# Antibody Fv variants against an Actinomycetes polyketide cyclase

Target, a polyketide cyclase from Actinomycetes: MWTFEHSVETPAEPAAIWRLYTDVSRWPTWNNAVEQVRLNGPFTAGATGELTPTGQEPLPLRIADATENTGYVSETEIADTVTLRLVNTLTALPNGRTRITHRAELVGPAADHFGHSFGPALTAGIPRSVETLAALAERED

Starting Fv, numbered sequentially along each chain: VH: QVQLVQSGAEVKKPGASVKVSCKASGYLAILFYMHWVRQAPGQGLEWIGEFNGVLGEINYNEKFKSKATMTVDTSTNTAYMELSSLRSEDTAVYYCASKDSVRDPRALRYWGQGTLVTVSS VL: DIQMTQSPSSLSASVGDRVTITCSASSSVDYVYWYQQKPGKAPKLLIYDTSNLASGVPSRFSGSGSGTDYTFTISSLQPEDIATYYCQQGDSFPWTFGQGTKVEIK

Here is the predicted structure of the unmutated complex.
Amino acid sequence: MWTFEHSVETPAEPAAIWRLYTDVSRWPTWNNAVEQVRLNGPFTAGATGELTPTGQEPLPLRIADATENTGYVSETEIADTVTLRLVNTLTALPNGRTRITHRAELVGPAADHFGHSFGPALTAGIPRSVETLAALAERED
Amino acid sequence: QVQLVQSGAEVKKPGASVKVSCKASGYLAILFYMHWVRQAPGQGLEWIGEFNGVLGEINYNEKFKSKATMTVDTSTNTAYMELSSLRSEDTAVYYCASKDSVRDPRALRYWGQGTLVTVSS
Amino acid sequence: DIQMTQSPSSLSASVGDRVTITCSASSSVDYVYWYQQKPGKAPKLLIYDTSNLASGVPSRFSGSGSGTDYTFTISSLQPEDIATYYCQQGDSFPWTFGQGTKVEIK
């Protein structure tokens, strides 16, 4: 399993970040790799929909887990035999700040090879997107 | 918008090598399955092979196995095909082509503009 | 290798005519793909999985068939349809194309 993660700390409360996660129409405002997201229902575990990466056709999207103010897991098949899991978590810190961690996990029979070849390019935008998310949450908190 | 932009025309002598580039713009997935197709003057389309970056496999048409070498550089979003030991019969337009999703495993949806390689003495 | 044989190799028809091109595979295939190539241009995918129109392709183009026998139809030929048309199989490597059908307006 190939993985990548990045964390930032923010004075924003977990609820402010959570509101940005659950409003999927706003994902492009903090994640420039995403052009559009649509869900077939509420942002809860088992929800399905579509994610349109920037400049690409829509891909099936599944919310595998969602826990209010704590985080979510999404799953997208990005290639034959390779699934991208995004594990995005919010951790309350003792100093009253929040740690936002965005973690990419590549899973499936080809994931180790695919991750070695394409993983760095696939995840290169994660640090900037989580910083933008934190900044956006601070302005709206 | 997906685009495949190939390097310019080449004129080579018999026995030389040429390396054709194919730069993808738009998104990373266009590099997952890169195909190469050639078309000799006045002739039809001939499949050279597939670079399958997902499985780490290169599938050559046996006819081209000792002629063509395919690579992909993900840091520059560029696919390459090198043709060695060029002969006059290798004069053709060479295309790169790919699909836009994993759900179109057998269709070539995106095509480069083609690169004319002329082999003459 | 699976050979793909197109018929006819060329044709000339009037604007508004129905044009039919056939593609015969040397052994059974699941699906056939159709491409249009205009002079000096790269091929363009028109039909995938035998009968599905690619995005932005006019509805006058259609495909059908199964097994070894496949058909591509232009229901009402237009001046901009002057091109060479190719069928393709992707069931086994090497992928193979038909030899092409050149369509002209008389």
């Amino acid at each position: 399993m190939w993985t990548f993660e990045h964390s930032v700390e923010t004075p924003a409360e977990p609820a402010a970040i959570w509101r940005l996660y659950t409003d999927v129409s706003r994902w492009p405002t903090w994640n420039n790799a995403v052009e559009q997201v649509r869900l077939n229902g509420p942002f809860t575990a088992g929800a399905t929909g579509e994610l349109t990466p920037t400049g690409q056709e829509p891909l099936p999207l599944r919310i595998a887990d969602a826990t209010e103010n704590t985080g979510y897991v999404s799953e997208t098949e990005i290639a034959d035999t390779v699934t991208l899991r995004l594990v995005n978590t919010l951790t309350a810190l003792p100093n009253g700040r929040t740690r936002i961690t965005h973690r990419a996990e590549l899973v499936g029979p080809a994931a180790d090879h695919f991750g070695h070849s394409f993983g760095p390019a696939l995840t290169a935008g994660i640090p900037r997107s989580v910083e933008t998310l934190a900044a956006l949450a601070e302005r709206e908190d | 918008q997906v685009q495949l932009v190939q390097s310019g025309a080449e004129v080579k002598k018999p026995g030389a090598s040429v390396k054709v580039s194919c730069k993808a713009s738009g998104y990373l997935a266009i590099l997952f399955y890169m195909h190469w197709v050639r078309q000799a003057p006045g002739q039809g389309l001939e499949w050279i092979g597939e670079f399958n970056g997902v499985l780490g496999e290169i599938n050559y048409n046996e006819k081209f196995k000792s002629k063509a070498t395919m690579t992909v550089d993900t840091s520059t979003n560029t696919a390459y095909m090198e043709l060695s030991s060029l002969r006059s019969e290798d004069t053709a337009v060479y295309y790169c082509a790919s699909k836009d999703s994993v759900r179109d495993p057998r269709a070539l949806r995106y095509w480069g503009q083609g690169t004319l390689v002329t082999v003459s003495s | 290798d699976i050979q793909m044989t197109q018929s006819p190799s060329s044709l000339s028809a009037s604007v508004g005519d129905r044009v039919t091109i056939t593609c015969s595979a040397s052994s059974s295939v699941d699906y056939v793909y159709w491409y249009q190539q205009k002079p000096g241009k790269a091929p363009k995918l028109l039909i995938y999985d035998t009968s599905n129109l690619a995005s932005g392709v006019p509805s006058r183009f259609s495909g059908s068939g199964s097994g070894t026998d496949y058909t591509f139809t232009i229901s009402s030929l237009q001046p901009e349809d002057i091109a060479t048309y190719y069928c393709q199989q992707g069931d086994s490597f090497p992928w193979t194309f038909g030899q092409g059908t050149k369509v002209e307006i008389k």

All structures and effects on binding described here are computed predictions, not measurements.

## CDR-H1 and CDR-H3 near target Gln56

Adding VH Tyr27 to Thr and VH Lys99 to Arg should make binding much tighter. Tyr27 only packs against target Gln56, whereas the small, polar Thr also hydrogen-bonds to it. Lys99 has no stable contact, but Arg, with its longer reach, forms a salt bridge with target Asp80. VH Val102 shifts from target Ala79 to Leu59. Either new polar contact could explain the gain, and this variant becomes the current lead.

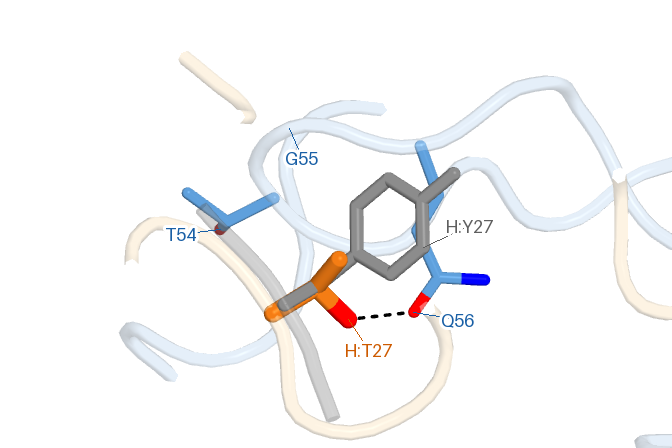
VH Tyr27 to Thr beside target Thr54, Gly55 and Gln56, with the old side chain gray, the new one orange and target residues blue. Only one of the repeated predictions is pictured each time, with dashes for its possible hydrogen bonds; the discussion ignores those that don't recur across predictions.

With VH Thr27 to Pro and VH Ser101 to Arg in place, the Fv is predicted to bind less well. Pro rests on target Gly55 and Gln56 but cannot donate a hydrogen bond. Arg101 keeps the bond Ser makes to the target Ile78 backbone and adds one to Gln56, apparently without compensating. Neither edit is kept.

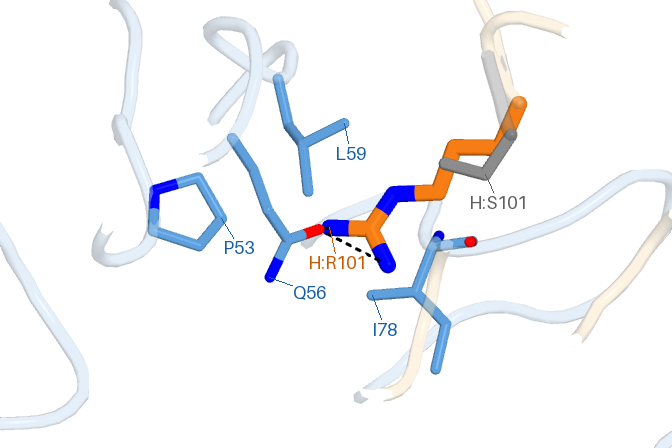
VH Ser101 to Arg with target Pro53, Gln56, Leu59 and Ile78.

Provided VH Ala29 to Asp and VH Tyr110 to Lys are present, the Fv's hold is expected to loosen sharply. The original residues only graze target Gln56 and Glu57, respectively. The variant cannot be placed reliably on the target, so contacts cannot explain the loss. The current lead stands.

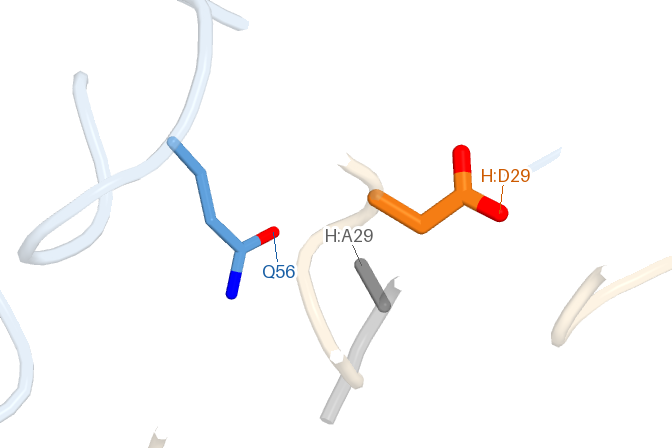
VH Ala29 to Asp beside target Gln56.

## CDR-H2 and CDR-H3 near target His113 and Asp80

As a result of VH Leu55 to Ile and VH Pro105 to Lys, predicted affinity rises. Ile, like Leu, just brushes target Ala110 and His113. Pro105 has no lasting contact, while Lys packs against target Asp80 and pairs with its charge. This salt bridge is the likelier cause, though neither edit is tested alone. Both enter the current lead.

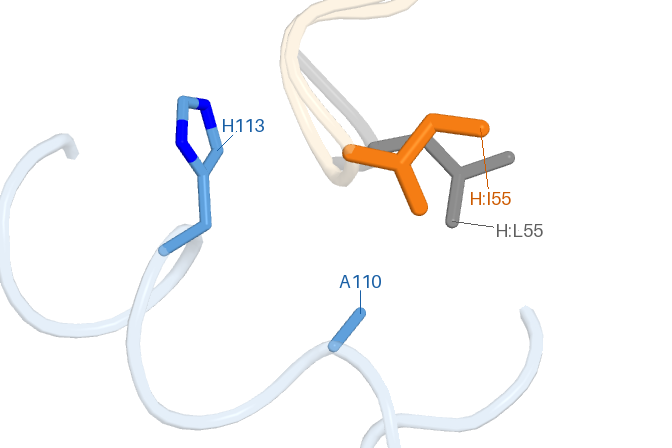
VH Leu55 to Ile with target Ala110 and His113.

Should VH Gly53 to Val and VH Arg109 to His be made, modelled recognition deteriorates greatly. Val keeps the backbone hydrogen bond to target His113 and adds packing on Phe118, while His109 gives up a marginal contact with target Glu57. VH Leu28 loses target Ala121, and VH Ser101 loses its bond to target Ile78, suggesting that added bulk at position 53 may displace other loops. Both edits are dropped.

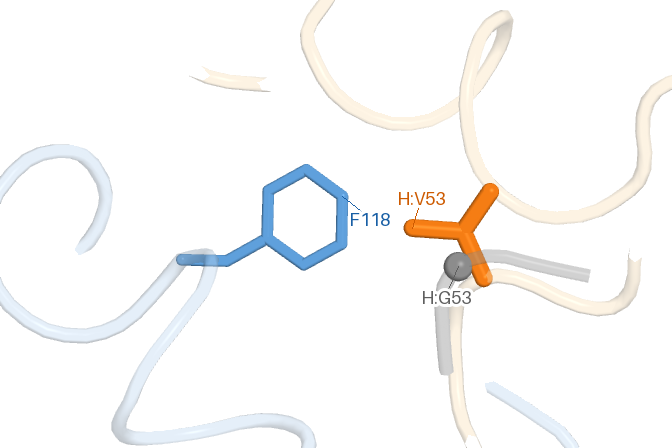
VH Gly53 to Val beside target Phe118.

The Fv bearing VH Val54 to Met and VH Lys105 to Gln falls far below the current lead in predicted binding. Met extends Val's packing on target Ala79 and Phe114 to Val82 and Ala110, but neutral Gln loses contact with target Asp80. VH Tyr33 also loses its hydrogen bond to the Asp80 backbone, although VH Ser101 gains one. The wider packing seemingly cannot replace the salt bridge, and the variant is set aside.

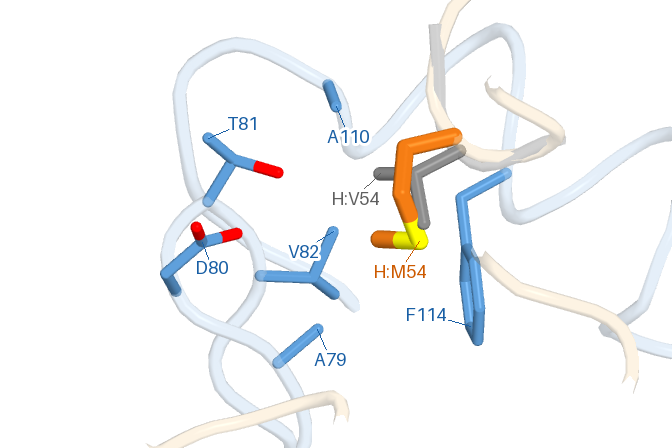
VH Val54 to Met among target Ala79, Asp80, Thr81, Val82, Ala110 and Phe114.

Adding VH Gly56 to Tyr and VH Arg99 to Lys should make binding much weaker. Tyr packs on target His113, but the backbone hydrogen bonds to that residue from VH positions 53 and 56 disappear, perhaps because the loop needs glycine's flexibility. Lys99 fails to engage target Asp80 despite its charge, and VH Lys105 stops packing there. The current lead is unchanged.

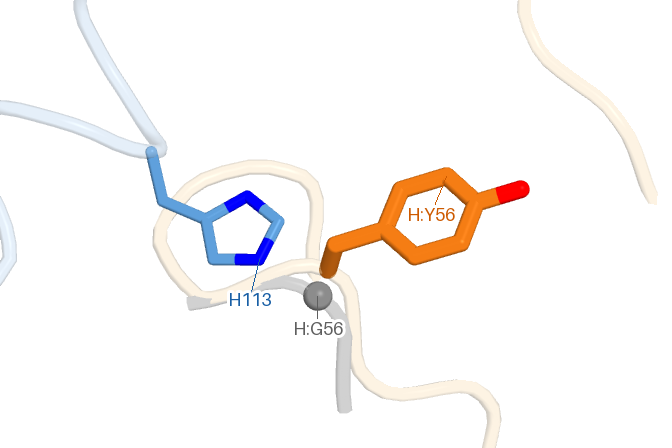
VH Gly56 to Tyr beside target His113.

## CDR-H1 and neighboring loops around target Ala79 and Phe118

With VH Phe32 to Tyr and VH Arg99 to Phe in place, the Fv is expected to bind worse. Tyr preserves Phe's packing on target Ala79, Phe114 and Phe118, so the lost bridge from position 99 to target Asp80 is the more plausible cause. CDR-H3 also rearranges: Ser101 releases target Ile78, Val102 returns from target Leu59 to Ala79, and Arg103 meets target Pro60. Neither edit is retained.

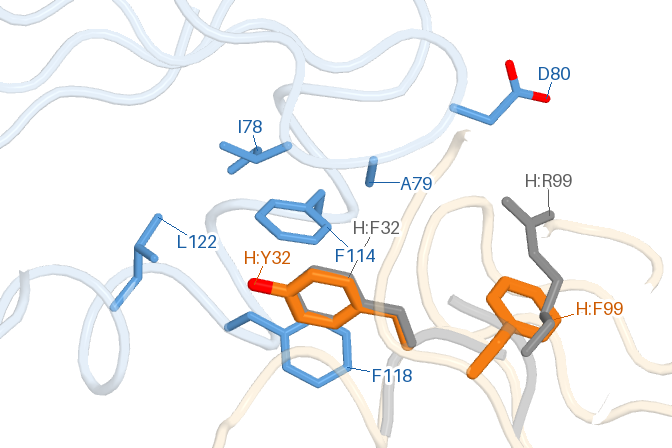
VH Phe32 to Tyr and VH Arg99 to Phe with target Ile78, Ala79, Asp80, Phe114, Phe118 and Leu122.

Provided VH Leu28 to His and VH Arg99 to Ser are present, the predicted hold loosens greatly. Leu lies against target Phe118, Ala121 and Leu122, a nonpolar helical surface on which the more polar His retains only Ala121. Ser99 cannot bridge to target Asp80. Both losses may contribute, despite VH Val102 gaining target Ala79, and the current lead stays.

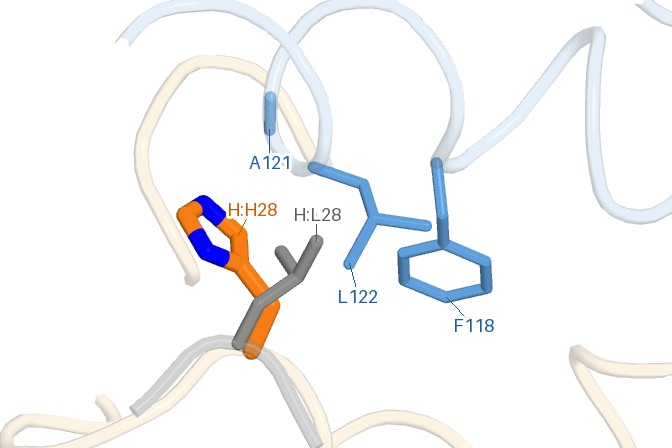
VH Leu28 to His with target Phe118, Ala121 and Leu122.

As a result of VH Phe32 to Leu and VH Asp100 to Arg, much of the computed affinity is lost. The smaller Leu keeps target Phe114 and Phe118 but misses Ala79. Arg100 turns a faint contact with target Glu57 into a salt bridge, and VH Ser101 and Tyr110 gain hydrogen bonds there. However, VH Leu28 loses target Leu122, and VH Gly53 and Gly56 lose their bonds to target His113. The helical contacts appear to matter more than those with Glu57. The edits are discarded.

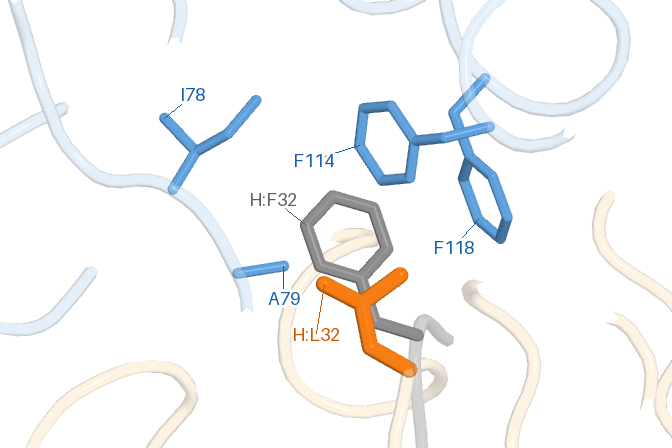
VH Phe32 to Leu with target Ile78, Ala79, Phe114 and Phe118.

Should VH Tyr33 to Arg and VH Arg103 to Tyr be made, recognition is predicted to deteriorate markedly. Arg33 replaces a hydrogen bond to the target Asp80 backbone with a salt bridge, and neighboring VH Phe32 loses target Ala79. Tyr103 packs on target Pro60, whereas Arg only skims Glu57 and Pro58. Another cation near Asp80 may not repay the disturbed packing. Neither edit goes forward.

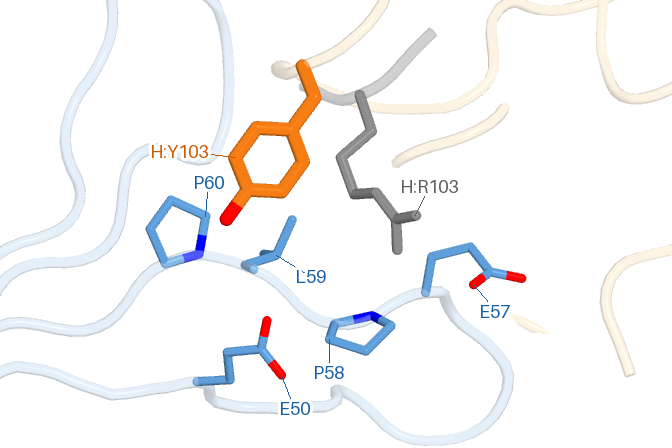
VH Arg103 to Tyr with target Glu50, Glu57, Pro58, Leu59 and Pro60.

The Fv bearing VH Thr27 to Tyr and VH Phe32 to Leu is predicted to underperform the current lead by a wide margin. Tyr27 packs on target Pro53 and Gln56 but forfeits the hydrogen bond. Leu32 again misses target Ala79, and again VH Leu28 loses target Leu122 and VH Gly56 loses target His113. New contacts from VH Val54 to target His113 and VH Val102 to target Ala79 do not compensate. The repeated losses suggest that the ring at position 32 helps seat the surrounding loops, and the current lead is kept.

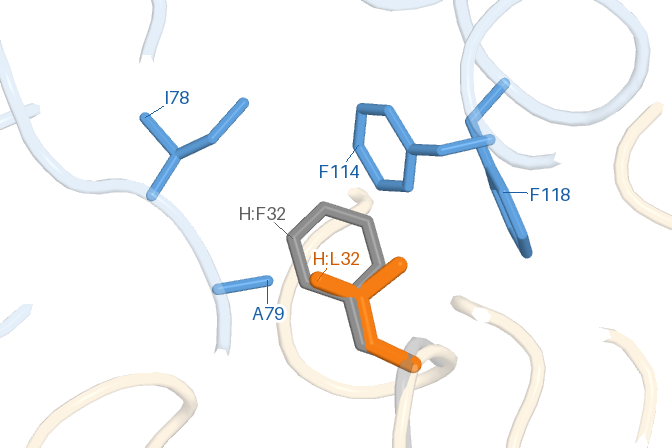
VH Phe32 to Leu beside target Ile78, Ala79, Phe114 and Phe118.

Adding VH Leu31 to Glu and VH Val54 to Phe should weaken binding severely. In the current lead, Leu31 touches target Phe118, and Val54 sits against target Ala79 and Phe114. No dependable binding arrangement emerges for the variant, so a charge on this nonpolar surface and crowding by the ring are only possible explanations. Both edits are rejected.

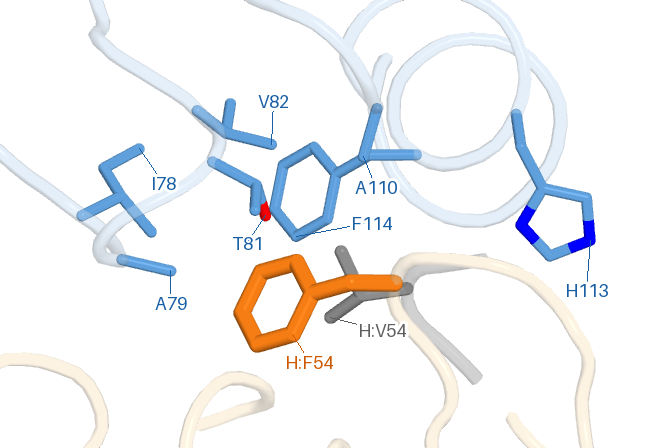
VH Val54 to Phe among target Ile78, Ala79, Thr81, Val82, Ala110, His113 and Phe114.

## CDR-H3 near target Glu57 and Ile78

With VH Asp100 to Glu and VH Ser101 to Ala in place, the Fv is predicted to bind better. The longer Glu packs on target Glu57, which Asp hardly reaches, but brings like charges together. Ala gives up the hydrogen bond to the target Ile78 backbone and only lightly touches Ile78, Ala79 and Asp80. These contacts do not readily explain the gain. Both edits join the current lead.

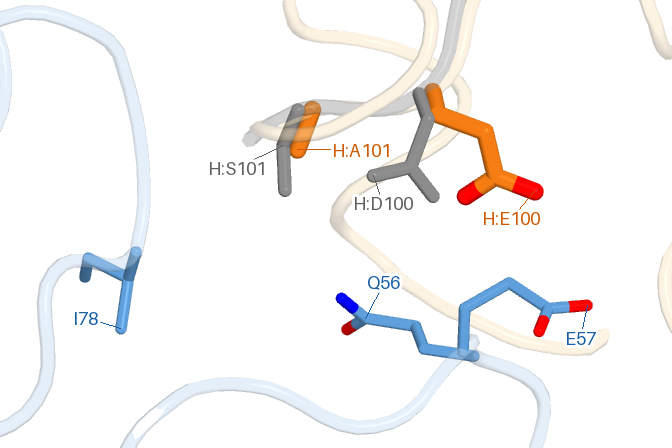
VH Ser101 to Ala and VH Asp100 to Glu with target Gln56, Glu57 and Ile78.

## The whole interface

The best design overall carries VH Thr27, Ile55, Arg99, Glu100, Ala101 and Lys105, with VL unchanged. Its interface is modelled with confidence, and it is predicted to bind far better than the starting Fv.

Final design: VH: QVQLVQSGAEVKKPGASVKVSCKASGTLAILFYMHWVRQAPGQGLEWIGEFNGVIGEINYNEKFKSKATMTVDTSTNTAYMELSSLRSEDTAVYYCASREAVRDKRALRYWGQGTLVTVSS VL: DIQMTQSPSSLSASVGDRVTITCSASSSVDYVYWYQQKPGKAPKLLIYDTSNLASGVPSRFSGSGSGTDYTFTISSLQPEDIATYYCQQGDSFPWTFGQGTKVEIK

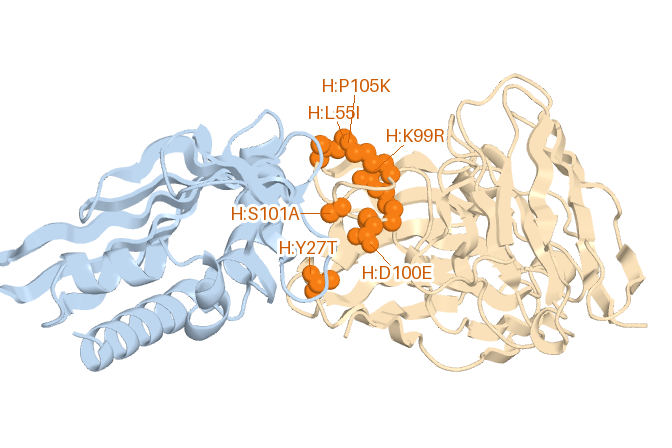
The final complex, with the target pale blue, the binder pale orange and side chains that differ from the start as orange spheres.

Because the edits come in pairs, preferences at single positions remain inferences. The predictions favor a VH-dominated interface with nonpolar side chains over target Ala79, Phe114, Phe118, Ala121 and Leu122: Leu at VH positions 28 and 31, an aromatic ring at 32 and a compact Val at 54. Alongside them, VH Gly53 bonds to target His113, and framework VH Thr74 bonds to the target Ser117 backbone and packs on Phe118.

At target Asp80, they favor salt bridges from VH Arg99 and Lys105, with hydrogen bonds from VH Tyr33. Target Gln56 suits a small hydrogen-bonding residue such as VH Thr27. In the final model, VH Arg103 pairs with target Glu57, and VH Val102 packs on target Leu59, Glu77 and Ile78.

The predictions argue against replacing VH Arg99, even with Lys, neutralizing Lys105, shrinking Phe32, enlarging Gly53 or Gly56, or putting polar side chains on the nonpolar helical face. Extra salt bridges or wider packing are not favored when they come at the cost of these contacts.